Shaping a minibinder against RecX

The target is the regulatory protein RecX from Aestuariibacter, or possibly one domain of it: MSESPSENDRKIITHAITHLLSRREHSQKELLQKLLAKGHSQALCEEQIEKFVERNIQSNLRFAESLIRSKVSKGQGELRALNALREHGVSDNDIQTAMYEVAPDWFALASQVRQKKYGANIPDDWSTKQKQSRFLQYRGFTLEQIRFAFQRES

The starting design is a 92-residue helical minibinder: MSREERNDELLRLVLRASQRMRRALRRLRRARRRGGRSRRLIRELLEAIIAFREALKEALDEGVITREFYEKGMRSLREARREVAEAIEEED

Co-folded model of the target and the binder:
Amino acid sequence: MSESPSENDRKIITHAITHLLSRREHSQKELLQKLLAKGHSQALCEEQIEKFVERNIQSNLRFAESLIRSKVSKGQGELRALNALREHGVSDNDIQTAMYEVAPDWFALASQVRQKKYGANIPDDWSTKQKQSRFLQYRGFTLEQIRFAFQRES
Amino acid sequence: MSREERNDELLRLVLRASQRMRRALRRLRRARRRGGRSRRLIRELLEAIIAFREALKEALDEGVITREFYEKGMRSLREARREVAEAIEEED
Repeated sequence: MSESPSENDRKIITHAITHLLSRREHSQKELLQKLLAKGHSQALCEEQIEKFVERNIQSNLRFAESLIRSKVSKGQGELRALNALREHGVSDNDIQTAMYEVAPDWFALASQVRQKKYGANIPDDWSTKQKQSRFLQYRGFTLEQIRFAFQRES
Repeated sequence: MSREERNDELLRLVLRASQRMRRALRRLRRARRRGGRSRRLIRELLEAIIAFREALKEALDEGVITREFYEKGMRSLREARREVAEAIEEED
């Protein structure tokens, strides 16, 4: 006996979400965008995503934790992580919780990224410090984290 | 670490990730047969699938495993993914 068109669509969407989540964590917004791009009905996509959310199979919190870890591993700073999480529609509460759980040491990371790019020596001249600071700003570090990256003592 | 030590470690990672995925799959299958709720087991299998895919990809890129080994691993991974999707459908 054949299934209704809606029942078939729900199964296809369930398999599509499962496929995406089998690759990595995804935000709800990212799941919806990818499913809509494949031509699925928005109403059915939202319905199925909500089932994954209710069952805790999809989690914006876990997505946030995964994204923060990815930014750290790539030497990208706190501001880039925050901007990316907000662009994915992650709530401020989930961002705060994820930052607390991952507990990234953004200050140490800024120092490591500077040293990897320029070496351990702390430059004396203003021009060199400005160049290195602009690079660290581009990587998404805060001004306090950048100042810390120019300090030698622990 | 030497290249040989890194290659050995990467192969061990692939084998451990494969074992982890197989164990998670067996647990999910048992839970499905008993009709119990399986949300934690679904999450555990998804995490194991992610880890195995990453290990397979890295090992292939580094030349530690053959293309044939990679493809066999991906077939096992797709089987596990289908089990997840079916378990989710059963909770509807």

The binder meets the target with its second and third helices. Helix 2 lies against the target's Ser22 to Arg24 and Glu54 to Ile57. Helix 3 runs along the target helix bearing Lys11, Thr14, His15, Thr18 and His19, and the binder's terminal Asp92 forms salt bridges with target Lys51 and Arg55.

Structures and outcomes alike are computed, not measured, with each change in binding reflecting how a structure prediction model rates the variant's interface. Each trial makes one substitution in the template, the best design so far.

What does I88L do, late in helix 3? Result: it is predicted to be tolerated, with no real gain, and the template stays. Ile88 packs against target Thr14, Phe52 and Ile57 and makes a backbone hydrogen bond to Arg55. Leucine touches only Phe52 and Arg55, while binder Arg43 picks up Ile57. Either hydrophobic shape seems to serve.

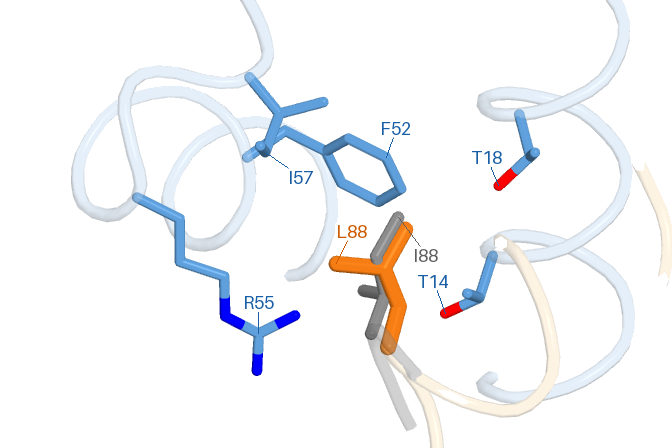
I88L near target Thr14, Phe52, Arg55 and Ile57, with the old side chain gray, the new one orange and target residues blue. The close-ups each come from a single predicted structure, whose polar contacts are dashed; the discussion ignores those that don't recur across predictions.

How does R43Y fare in helix 2? Result: the variant is far less likely to bind, by the model. Arg43 packs against target Asn56 and Arg62, despite sharing the latter's charge. With tyrosine, the binder cannot be placed reliably. A rigid ring may be a poor stand-in for a long, flexible chain.

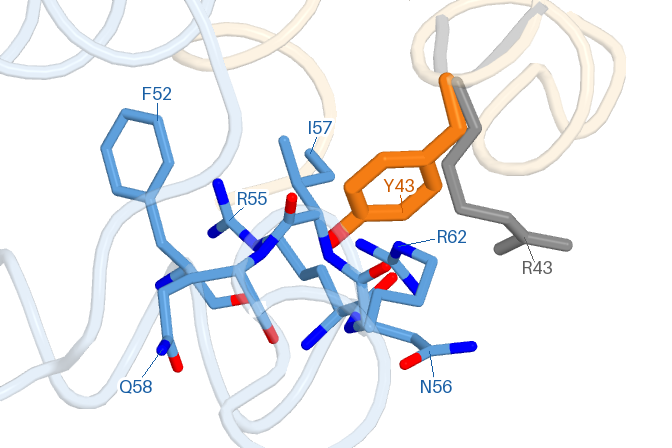
R43Y laid onto the template's pose, near target Arg55, Asn56, Ile57 and Arg62.

What about L46M, a turn further along? Result: it is expected to be a weaker binder. Leu46 rests on target Ser22, and the methionine variant's position is too uncertain to read contacts from. Both residues are hydrophobic, so leucine's branched shape may be what matters.

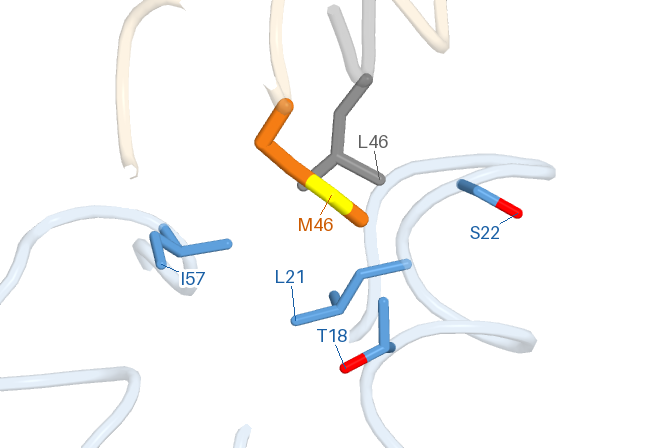
L46M near target Leu21, Ser22 and Ile57.

What follows from E91Q, at the end of helix 3? Result: the substitution is computed to be unfavorable. Glu91 only grazes target Arg55, whereas Gln91 makes a backbone hydrogen bond to it. That bond apparently does not repay the loss of a negative charge near an arginine.

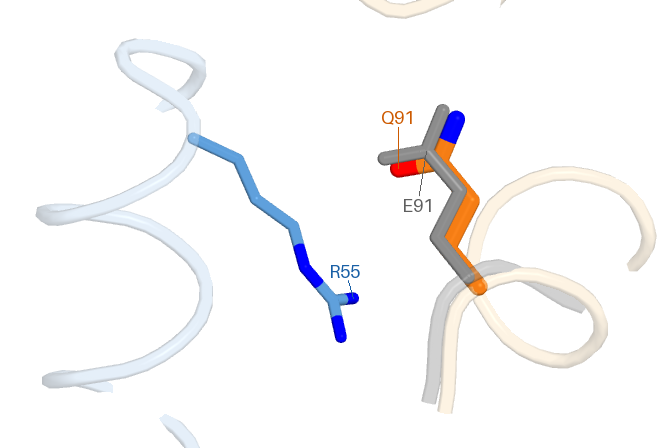
E91Q beside target Arg55.

How does E89D, also in helix 3, compare? Result: it scores below the template. Glu89 packs against target Lys11 and hydrogen-bonds to His15. The shorter aspartate gives up both to touch and hydrogen-bond to Thr14. It offers less nonpolar surface and suits helices less well, either of which could explain the drop.

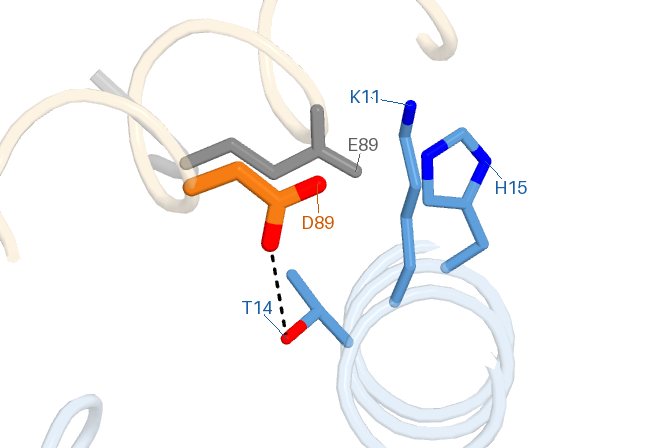
E89D near target Lys11, Thr14 and His15.

And E89I, at the same position? Result: this is expected to be a much stronger binder, and it becomes the template. Isoleucine also loses the bond to target His15, but packs against both Lys11 and Thr14. Taken with the aspartate, this suggests that covering the nonpolar parts of those side chains is worth more than a hydrogen bond.

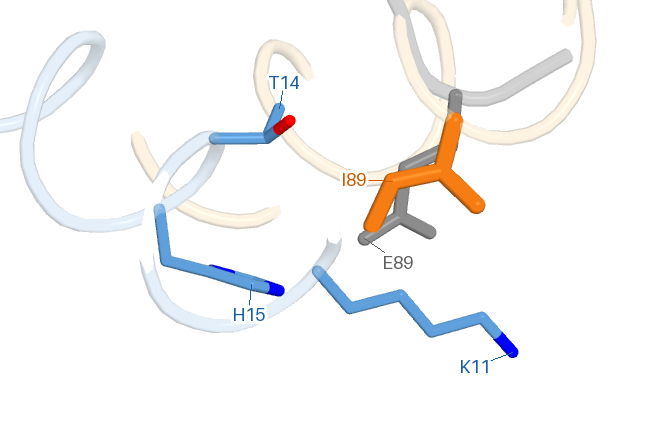
E89I near target Lys11, Thr14 and His15.

What happens with I50Y in helix 2? Result: the substitution is predicted to be severely damaging. Ile50 sits against target Ser22, Arg23 and Arg24, where a helix gives way to a loop. Tyrosine leaves the model unsure how the proteins meet, perhaps because its ring has no room.

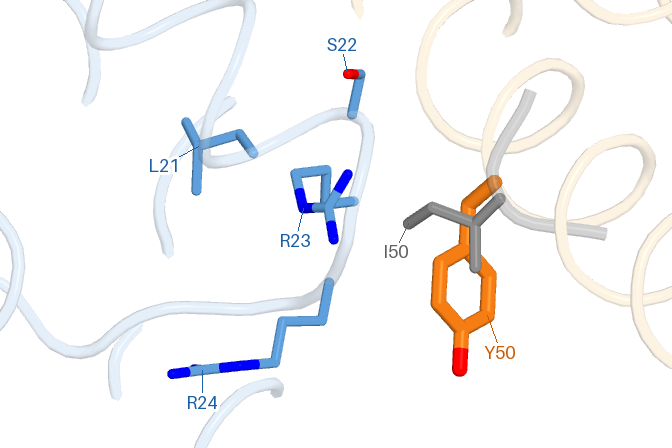
I50Y near target Ser22, Arg23 and Arg24.

Where does E86L, in helix 3, leave the design? Result: it is less likely to bind, by the model. Glu86 merely brushes target His15, and leucine finds no lasting partner. The contacts explain little, though the exchange does remove an acid near a largely basic site.

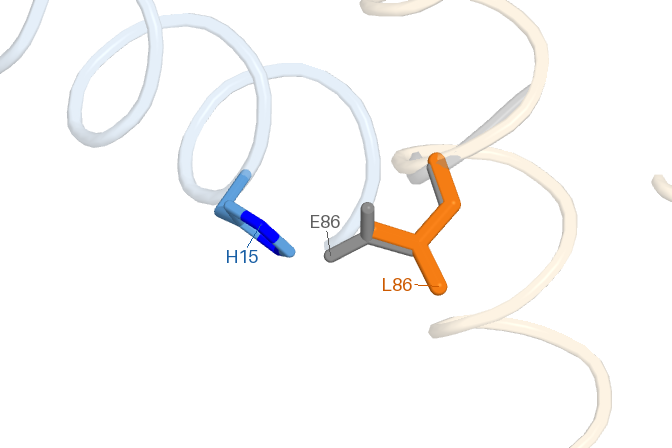
E86L near target His15.

What is the effect of its neighbor, A85I? Result: the variant scores far below the template. Ala85 lies against target His15 and Thr18, and with isoleucine no dependable arrangement emerges. The helices probably approach so closely here that a branched side chain wedges them apart.

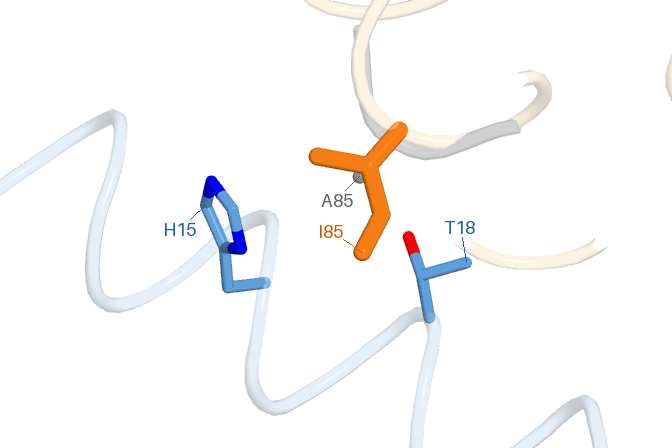
A85I near target His15 and Thr18.

Back in helix 2, how does I50K do? Result: it is computed to be unfavorable. Lysine keeps target Ser22 and Arg23, drops Arg24 and forms a salt bridge with Glu25. But binder Glu47 now lies near that same acid, Ile49 leaves Ser22, and Ile88 loses its backbone bond to Arg55, although Arg43 gains Ile57. The new ion pair seems not to offset the disturbed fit.

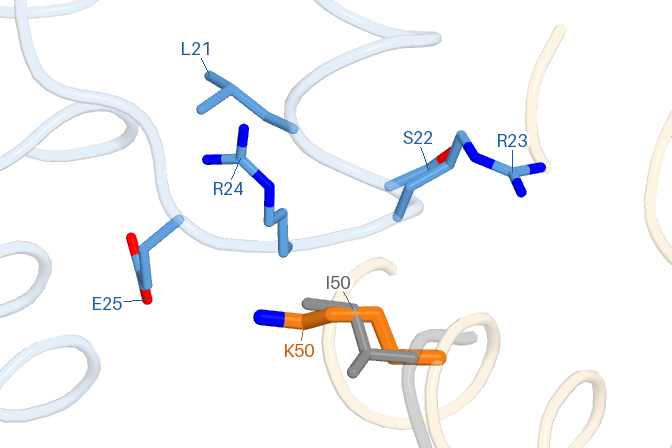
I50K near target Ser22, Arg23, Arg24 and Glu25.

What comes of R78E in helix 3? Result: the substitution is predicted to be advantageous and joins E89I in the template. Neither residue holds a steady contact with the target, and binder Arg81 even loses its hydrogen bond to target His19. Contacts do not account for the gain, but reducing the arginine-rich binder's positive charge may help.

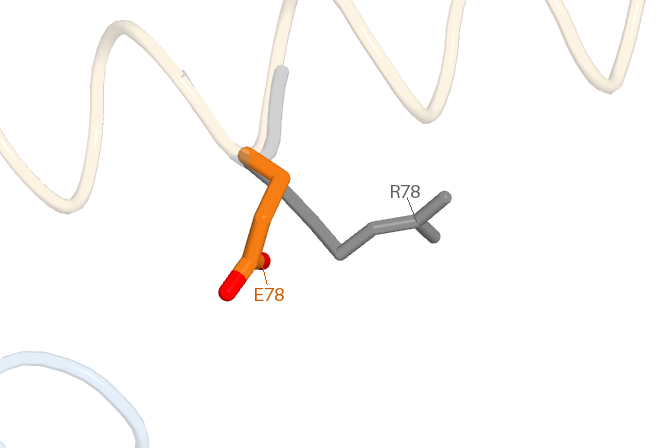
R78E, with no target residue close enough to be drawn.

How does the same exchange play out in helix 2, as R43E? Result: a far weaker binder is expected. In this template, Arg43 packs against target Asn56 and Ile57, close to Arg62. Glutamate removes the like-charge pairing but retains only Asn56. Elsewhere, binder Ile88 loses its backbone bond to Arg55, while Arg53 gains a bond to the backbone of target Ser22. With tyrosine also faring badly, arginine's reach and flexibility appear to outweigh any repulsion.

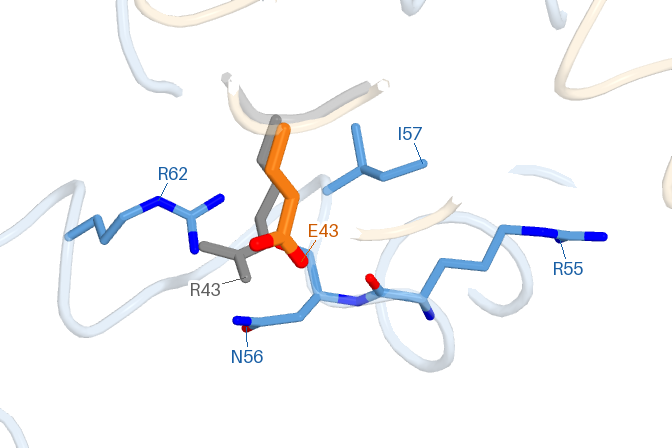
R43E near target Arg55, Asn56, Ile57 and Arg62.

What does M21R do in helix 1? Result: it scores level with the template, which is kept. Neither side chain engages the target consistently, so the position probably lies outside the interface. Evidently not every added positive charge carries a predicted cost.

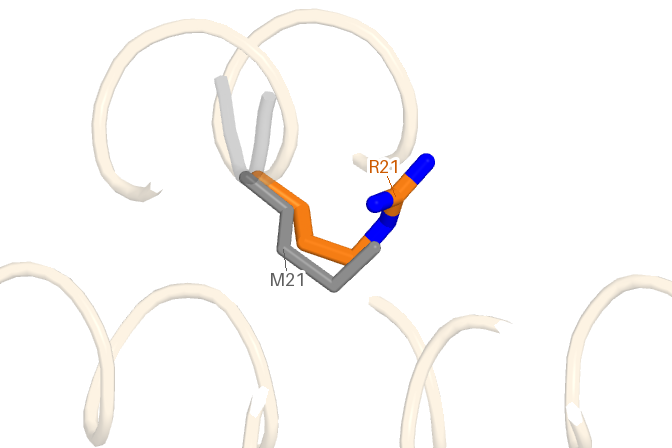
M21R, with no target residue near enough to be shown.

How does I50V compare in helix 2? Result: it is about as likely to bind, by the model, and Ile50 stays. Valine keeps target Ser22 and Arg23 but misses Arg24, and binder Arg53 gains a hydrogen bond to the Ser22 backbone. Set beside tyrosine and lysine, this points to a preference for compact, branched hydrophobic residues, with the Arg24 contact optional.

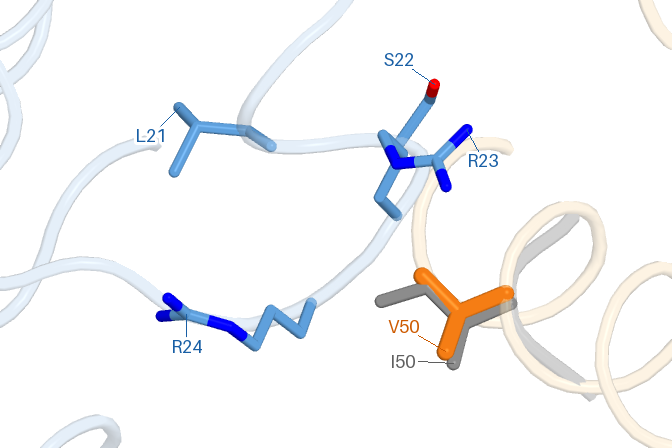
I50V near target Ser22, Arg23 and Arg24.

What about R39D, early in helix 2? Result: the substitution is computed to be favorable and enters the template. Arg39 packs against target Arg55, and aspartate keeps that contact while adding a salt bridge. Binder Arg37 now pairs with target Glu54 and rests against the like-charged Arg55, which loses its backbone bond with Ile88 and its salt bridge with Asp92. Matching opposite charges at positions 37 and 39 plausibly outweighs those losses.

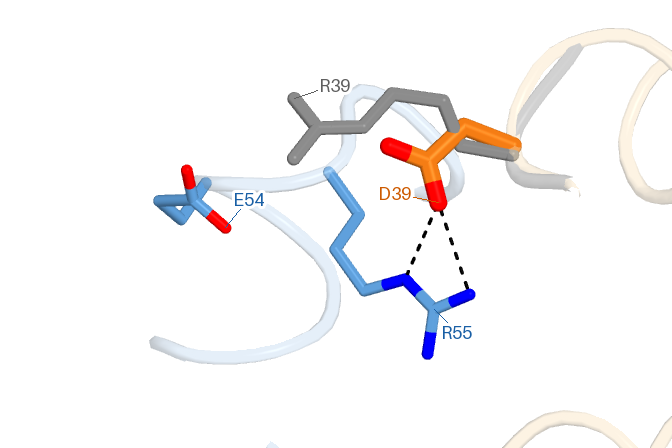
R39D near target Glu54 and Arg55.

The best design overall carries R39D, R78E and E89I. It scores far above the start, and its interface is predicted with confidence.

Its sequence is: MSREERNDELLRLVLRASQRMRRALRRLRRARRRGGRSDRLIRELLEAIIAFREALKEALDEGVITREFYEKGMRSLEEARREVAEAIIEED

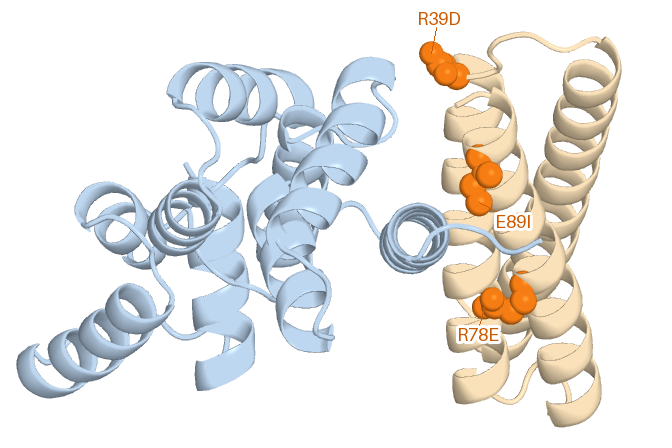
The final complex, with the target pale blue, the binder pale orange and the side chains that differ from the start as orange spheres.

So what does RecX want from a binder? On helix 3, the predictions favor isoleucine at 89 over target Lys11 and Thr14, isoleucine or leucine at 88 against Phe52, and a small alanine at 85 facing His15 and Thr18. On helix 2, they favor arginine at 43 across target Asn56 and Ile57, with leucine at 46 and isoleucine or valine at 50 around Ser22. Binder Ile42, Ile49, Arg53, Arg81 and Val84 also line the modelled interface, though no trial varies them.

Around the edges, the predictions favor acids: Asp39 and Glu91 beside target Arg55, along with Glu78 and Glu86. They disfavor extra bulk at 50 and 85, replacing Arg43 with tyrosine or glutamate, and giving up close packing for a new hydrogen bond or salt bridge.